# An antibody Fv against a Eubacteriales regulatory domain

The surface in question is a largely helical face of the C-terminal domain of a transcriptional regulatory protein from Eubacteriales. It mixes charged, polar and hydrophobic side chains, with loops and strands at its edges.

Target sequence: MAILRRVYSPPRQAQLPVFRLGKRVIDLEGSLVRHESAEYPLTAKEHALLLKLYENRNRIVTSDALCQAAWNDDYYGYENTLMVHIRRIREKIEDDPSSPEYLLTVRGLGYKLIVRE

Starting Fv: VH: EVQLQESGPSLVKPSQTLSLTCSVTGDPKDDDFWSWIRKFPGNKLEYMGYIYDEGDTRYHPSLKSRISITRDTSKNQYYLQLNSVTTEDTATYYCASDAQGVWGAGTTVTVSS VL: DIVLTQSPATLSVTPGDSVSLSCRASQSVEDYLHWYQQKSHESPRLLIKYATTRMSGIPSRFSGSGSGTDFTLSINSVETEDFGMYFCQQLDSFPYTFGGGTKLEIK

Here is the predicted structure of the unmutated complex.
Amino acid sequence: MAILRRVYSPPRQAQLPVFRLGKRVIDLEGSLVRHESAEYPLTAKEHALLLKLYENRNRIVTSDALCQAAWNDDYYGYENTLMVHIRRIREKIEDDPSSPEYLLTVRGLGYKLIVRE
Amino acid sequence: EVQLQESGPSLVKPSQTLSLTCSVTGDPKDDDFWSWIRKFPGNKLEYMGYIYDEGDTRYHPSLKSRISITRDTSKNQYYLQLNSVTTEDTATYYCASDAQGVWGAGTTVTVSS
Amino acid sequence: DIVLTQSPATLSVTPGDSVSLSCRASQSVEDYLHWYQQKSHESPRLLIKYATTRMSGIPSRFSGSGSGTDFTLSINSVETEDFGMYFCQQLDSFPYTFGGGTKLEIK
């Protein structure tokens, strides 16, 4: 007999993504980046930024949308703070943060996370 | 390794515009924030603002109406312009590479009649 | 603006002593805090980035710790070249702000 969703309701827990960027595993459930034998923890703001970017992967996320995700409405208009945190994320996910492959700047608009199969 | 050197006047009269140049030599990295910081008498530091990439700028809110940071990539130079100065703007001015944590030697500017 | 309060304002020590310098933020800056050293007539030098990461070329006697609001720069066995000013800087929220500094001086 097939189990229907309405008959069985599993515990409601956040299912946070785990995905790959090249040889790195981005584990948002554990809030860390794994690369080779090293682990790099994500701060709460870095986690929020990466989650927002991943949910909209391969599409542009505006700077305002990212700021709202990481700083909520209290940080309205603080795009330069975003740039510092994006740089720190790139240090964890890019081979060369100065020439990013995955977390791209889209000038005048925001950022884009490139996730490939 | 990157090196930074500030240049400009050491004395400026009130109400005039302070203009400083930061000359960058060595191995500047792409994707950096090029900033101006000043140190007041009494050792208080103030992050004045930065220029990033191809011209994105951000300024301290208290300076936003008076400050301009620009760049000339062909000369590897960055510029600070601070309008309508008062004696409260007397400070040592530094330029810096934020990503590399490297600062210039600083230039002391006195605003006095 | 996020206020960084450094204490003590002055720390007088003999070479060989071990010391701790405090930086306290008015709100959490996570680990977005840097430590700088500035000696007389020199430019500031970045010692520790992101609270705990020692910059290349910085002696191992320097270490950083803390997160959130309370941060410490430790110098194990102070050497004569270590005397000078020490500043913390937060980079979590613009405008980026600095602490008032701690002067490390010879006793």

All structures and binding effects here are computed, and none is an experimental finding. Binder residues carry H: or L: for the heavy or light chain, while target residues have no prefix. Numbering is sequential along each chain.

## 1. L:Phe94→Tyr

L:Phe94→Tyr is predicted to strengthen binding. The starting Fv cannot be placed reliably on the target, whereas this mutant docks with its new CDR-L3 tyrosine against Asn80. The added hydroxyl probably suits those polar surroundings. This becomes the working design.

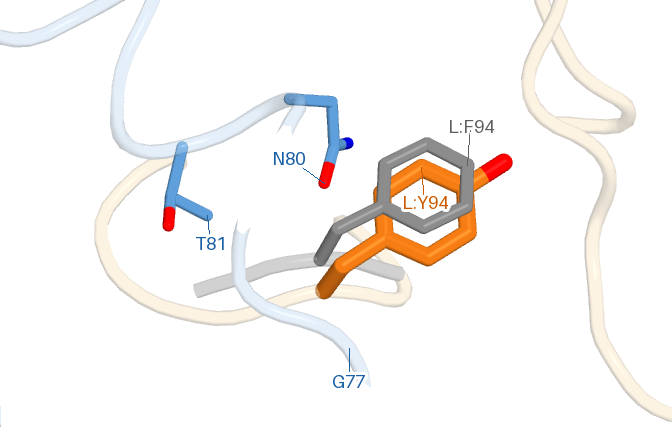
L:Phe94→Tyr beside Gly77, Asn80 and Thr81, with the old side chain gray, the new one orange and target residues blue. In every panel, a dashed line is a polar contact in that particular model; the text counts only contacts that most of the models share.

## 2. L:Asp92→Met

L:Asp92→Met is a large predicted step back from the working design. The CDR-L3 aspartate forms a salt bridge with Lys45 and a hydrogen bond to His85. Methionine cannot stand in for that carboxylate, which may be why no dependable pose emerges. The aspartate stays.

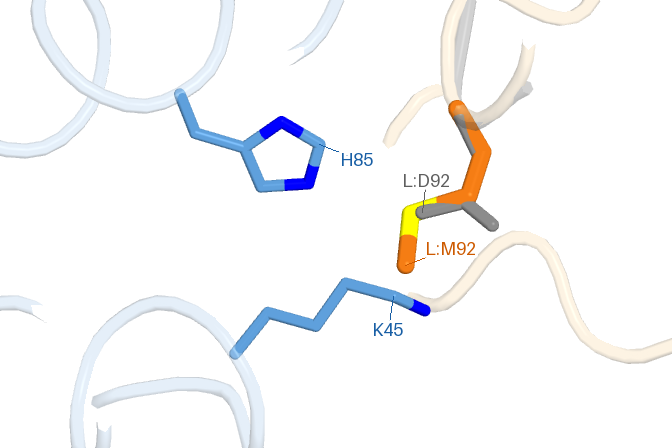
L:Asp92→Met laid onto the earlier pose, near Lys45 and His85.

## 3. H:Asp53→Arg + L:Tyr32→Met

Following H:Asp53→Arg + L:Tyr32→Met, the Fv is expected to bind far less tightly. In CDR-H2, a positive charge replaces the salt-bridge partner of Arg107. CDR-L1 loses a tyrosine that hydrogen-bonds to Glu46 and lies against Val84, His85 and Arg88. Either mutation could explain the uncertain docking, and neither is kept.

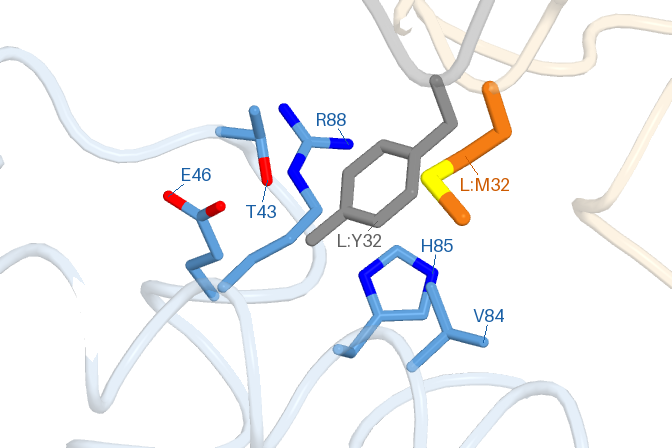
L:Tyr32→Met among Glu46, Val84, His85 and Arg88.

## 4. H:Tyr52→Phe

H:Tyr52→Phe weakens predicted binding and is dropped. The CDR-H2 tyrosine rests on Met83, and without its hydroxyl the Fv has no well-defined placement. Phenylalanine should pack similarly, so the contacts do not explain the loss.

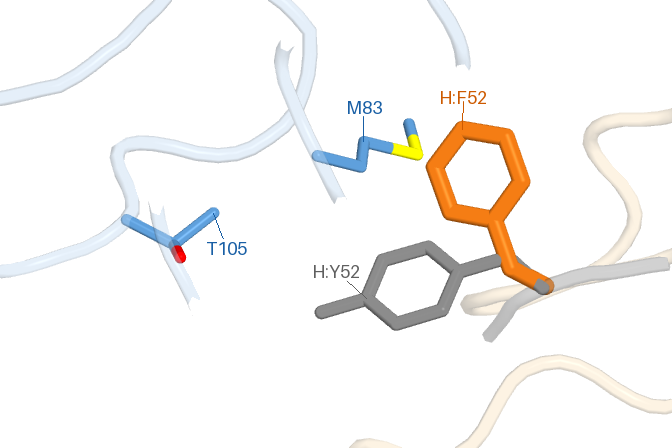
H:Tyr52→Phe laid onto the earlier pose, near Met83 and Thr105.

## 5. H:Tyr52→Gly + H:Asp53→Tyr

H:Tyr52→Gly + H:Asp53→Tyr is a predicted improvement on the working design. Glycine gives up the Met83 contact, and H:Tyr53 packs against Arg107 in place of the salt bridge. The Fv shifts: H:Tyr50 also leaves Met83, H:Phe33 meets Glu79 and Asn80, and H:Glu54 hydrogen-bonds to the Gly108 backbone. Moving the aromatic ring along by one residue may let the loop seat better. Both mutations are carried forward.

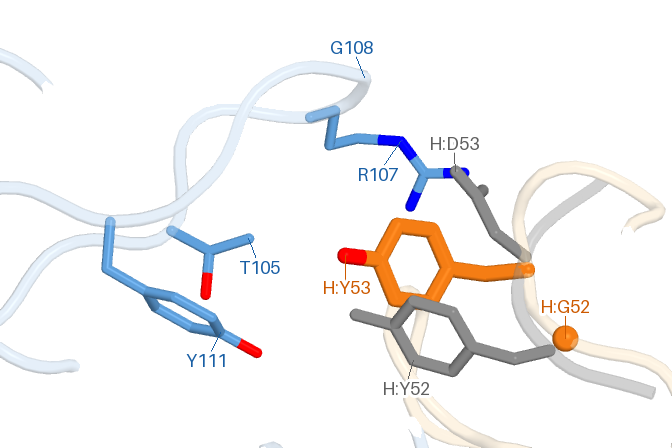
H:Tyr52→Gly + H:Asp53→Tyr near Thr105, Arg107 and Gly108, with the old binder laid onto the new pose.

## 6. H:Glu54→Asp + L:Tyr94→Phe

With H:Glu54→Asp + L:Tyr94→Phe, the modelled Fv binds less tightly. The shorter CDR-H2 acid trades the Gly108 bond for packing and a backbone hydrogen bond with Arg107. The light-chain ring moves from Tyr78, its current partner, to Asn80. H:Phe33 also changes partners, and the salt bridge between H:Asp31 and Arg87 breaks. This mutant cannot apportion the loss, and both mutations are discarded.

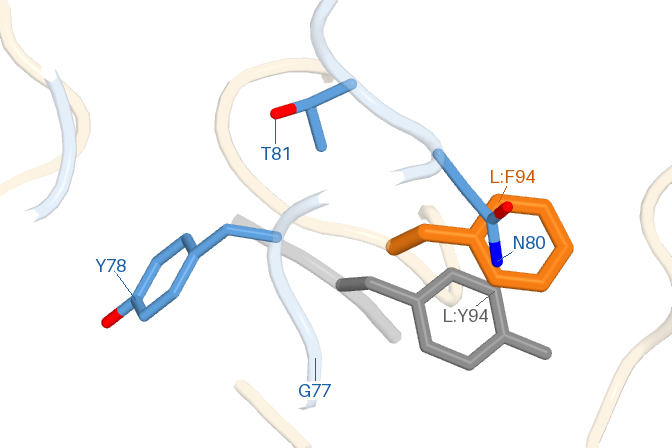
L:Tyr94→Phe beside Gly77, Tyr78, Asn80 and Thr81.

## 7. L:Tyr94→Phe

L:Tyr94→Phe alone weakens computed binding. Phenylalanine leaves Tyr78 and only grazes Gly77, Asn80 and Thr81. Nearby, L:Asp92 loses its backbone hydrogen bond to Trp71, and L:Tyr96 comes off Thr81. The hydroxyl seems to help position CDR-L3, so tyrosine stays.

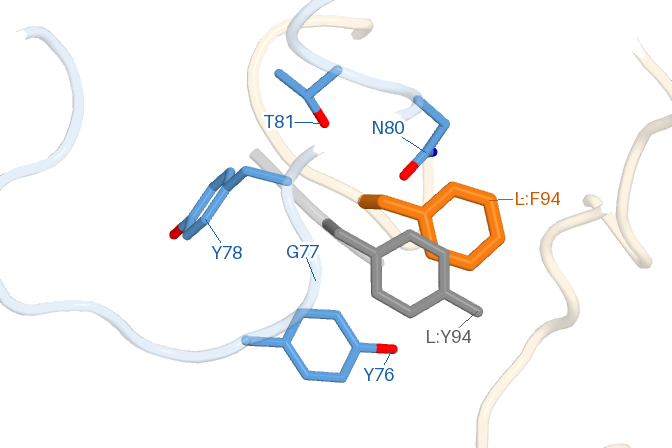
L:Tyr94→Phe with Tyr76, Gly77, Tyr78, Asn80 and Thr81.

## 8. H:Lys29→Arg + L:Tyr94→Phe

H:Lys29→Arg + L:Tyr94→Phe falls far below the working design in predicted binding. The CDR-H1 arginine packs against Ser98, which lysine only brushed, but phenylalanine again abandons Tyr78. The H:Asp31 bridge to Arg87 goes, as do CDR-L3 hydrogen bonds to Trp71 and the Asn80 backbone. The drop exceeds that for phenylalanine alone, suggesting arginine adds a cost here. Neither is retained.

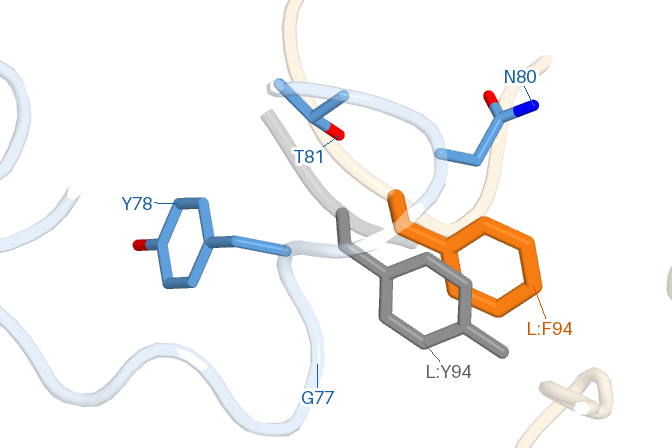
L:Tyr94→Phe near Gly77, Tyr78, Asn80 and Thr81.

## 9. H:Gly101→Asp

After H:Gly101→Asp, the Fv is expected to bind less tightly, so glycine stays. Neither residue makes a lasting target contact from this CDR-H3 position. The cause may instead lie in the loop's conformation.

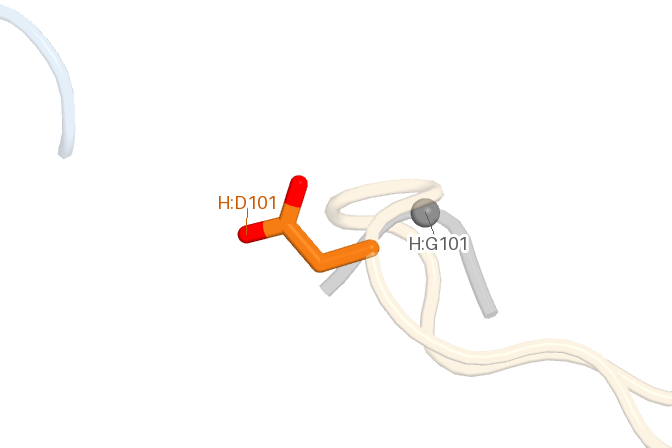
H:Gly101→Asp, with no target residue close enough to draw.

## 10. L:Tyr94→Ser

L:Tyr94→Ser greatly strengthens predicted binding. Serine keeps the Tyr78 contact and adds hydrogen bonds to Asn80 and Thr81, although L:Glu30 slips off Lys45. A hydroxyl on a short side chain apparently reaches these polar partners better than one at the end of a ring. Serine joins the working design.

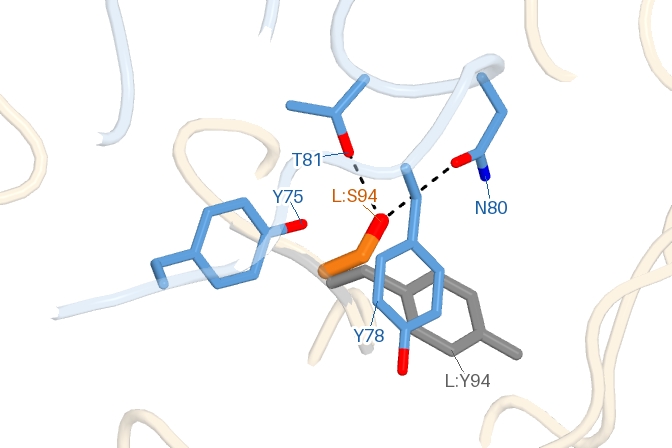
L:Tyr94→Ser among Tyr75, Tyr78, Asn80 and Thr81.

## 11. L:Asp31→Gln + L:Tyr32→Phe

L:Asp31→Gln + L:Tyr32→Phe is a steep predicted regression. CDR-L1 loses both the charge that pairs with Arg88 and the hydroxyl that bonds to Glu46, and the Fv no longer docks convincingly. The ring alone seems unable to anchor this loop. Both mutations are rejected.

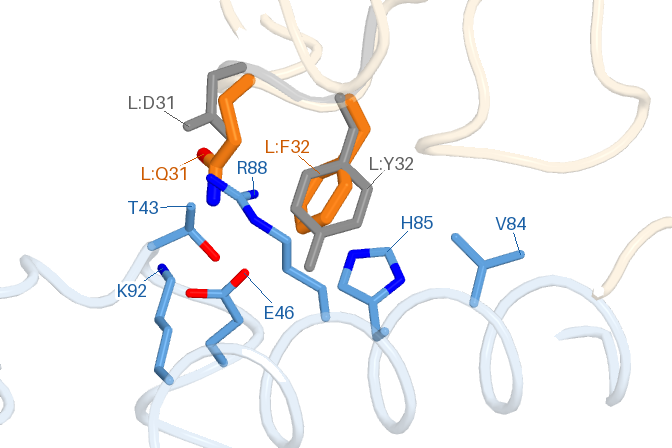
L:Asp31→Gln + L:Tyr32→Phe laid onto the earlier pose, near Glu46, Val84, His85 and Arg88.

## 12. H:Arg58→Val

With H:Arg58→Val, the Fv is predicted to bind much less tightly. The CDR-H2 arginine merely skims Gly77, while valine packs against Asn80 in a shifted pose. CDR-H1 gains contacts with Ser98, Val84 and Arg87, but loses its Arg87 salt bridge, its backbone hydrogen bond to Arg107 and its Glu79 contact. Arginine may support the Fv's orientation indirectly, and it stays.

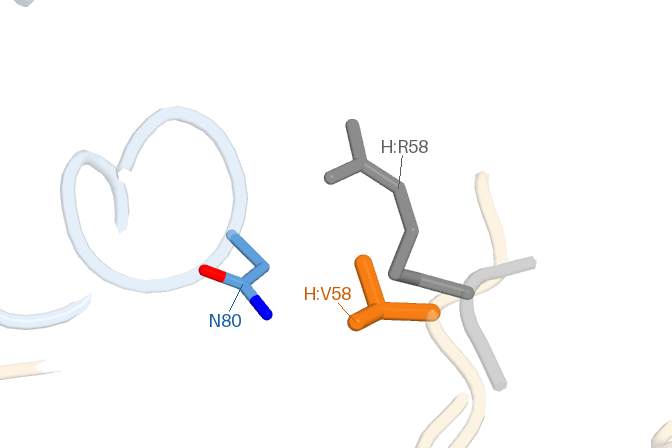
H:Arg58→Val beside Asn80, with the old binder laid onto the new pose.

## 13. L:Tyr50→Glu

L:Tyr50→Glu sharply weakens modelled binding. The CDR-L2 tyrosine lies against Arg88. Glutamate keeps that contact and forms salt bridges with Arg87 and Arg88, but sits close to Glu91. Meanwhile L:Glu30 releases Ala44, and L:Tyr32 stops packing against Glu46. Charge repulsion and a disturbed CDR-L1 probably outweigh the new bridges, and tyrosine is retained.

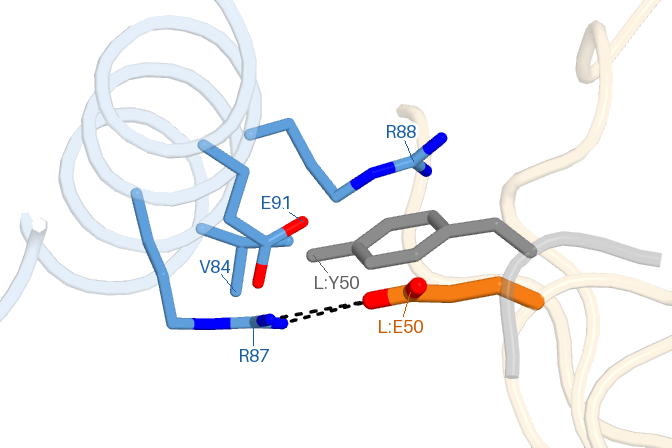
L:Tyr50→Glu among Val84, Arg87, Arg88 and Glu91.

## 14. H:Tyr53→Asp

H:Tyr53→Asp is a major predicted setback. Tyrosine covers Thr105 and Arg107, whereas aspartate hardly reaches Arg107 and does not recover its earlier salt bridge. The H:Asp30 backbone bond switches from Arg107 to Arg87, and H:Asp31 loses its Arg87 bridge. With glycine next door, aromatic packing appears to serve much better, so the ring stays.

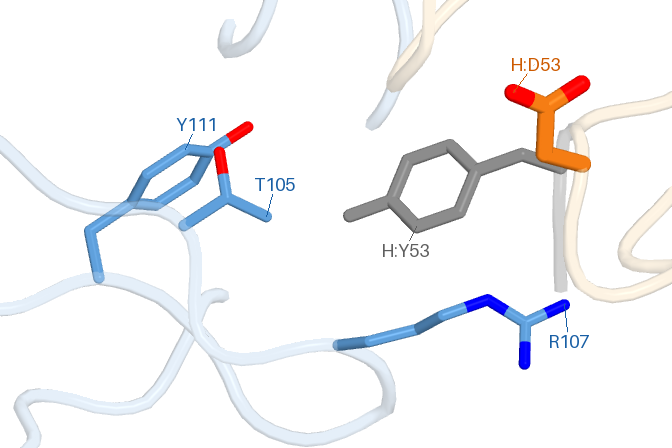
H:Tyr53→Asp near Thr105, Arg107 and Tyr111.

## 15. L:Tyr32→Phe

Following L:Tyr32→Phe, the Fv is expected to bind far less tightly. The ring still meets Val84, His85 and Arg88, but both the hydrogen bond and the packing with Glu46 vanish. A new backbone bond from H:Asp31 to Arg87 does not compensate. This points to the hydroxyl as a key anchor, and the mutation is dropped.

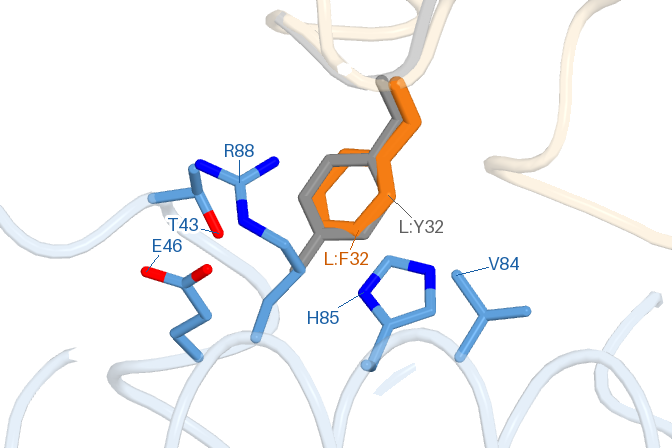
L:Tyr32→Phe among Glu46, Val84, His85 and Arg88.

## What this surface asks of a binder

The best design is mutant 10, which carries H:Tyr52→Gly + H:Asp53→Tyr + L:Phe94→Ser relative to the start. It has far better predicted binding and a confidently modelled interface.

Final Fv: VH: EVQLQESGPSLVKPSQTLSLTCSVTGDPKDDDFWSWIRKFPGNKLEYMGYIGYEGDTRYHPSLKSRISITRDTSKNQYYLQLNSVTTEDTATYYCASDAQGVWGAGTTVTVSS VL: DIVLTQSPATLSVTPGDSVSLSCRASQSVEDYLHWYQQKSHESPRLLIKYATTRMSGIPSRFSGSGSGTDFTLSINSVETEDFGMYFCQQLDSSPYTFGGGTKLEIK

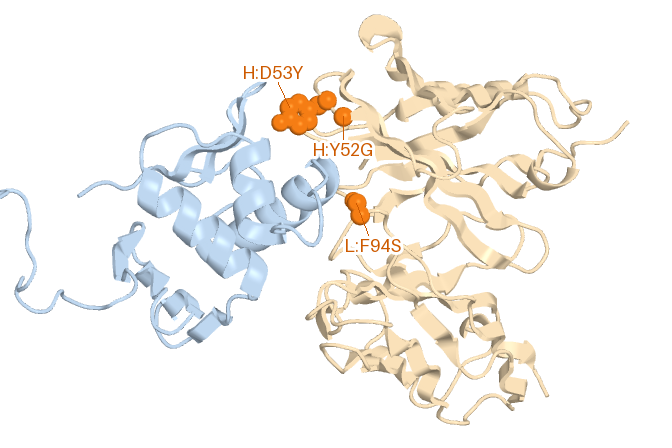
The final complex, with the target pale blue, the binder pale orange and side chains that differ from the start as orange spheres.

In the light chain, the predictions favor well-placed hydroxyls: a small one on L:Ser94 for Asn80 and Thr81, and an aromatic one on L:Tyr32 for Glu46. They also favor keeping the acids L:Asp92 and L:Asp31 opposite Lys45 and Arg88, though the latter acid is never mutated alone, and the uncharged ring of L:Tyr50 against Arg88.

In the heavy chain, they favor an aromatic H:Tyr53 over Thr105 and Arg107, with H:Gly52 beside it. H:Asp31 pairs with Arg87 and Arg90, while H:Phe33, H:Tyr47, H:Tyr50 and H:Asp98 gather around Asn80.

The predictions argue against stripping those hydroxyls, or adding an acid near Glu91 even when it gains salt bridges. They also favor keeping H:Arg58 and H:Gly101, where the substitutions tried are costly despite little or no direct contact beforehand.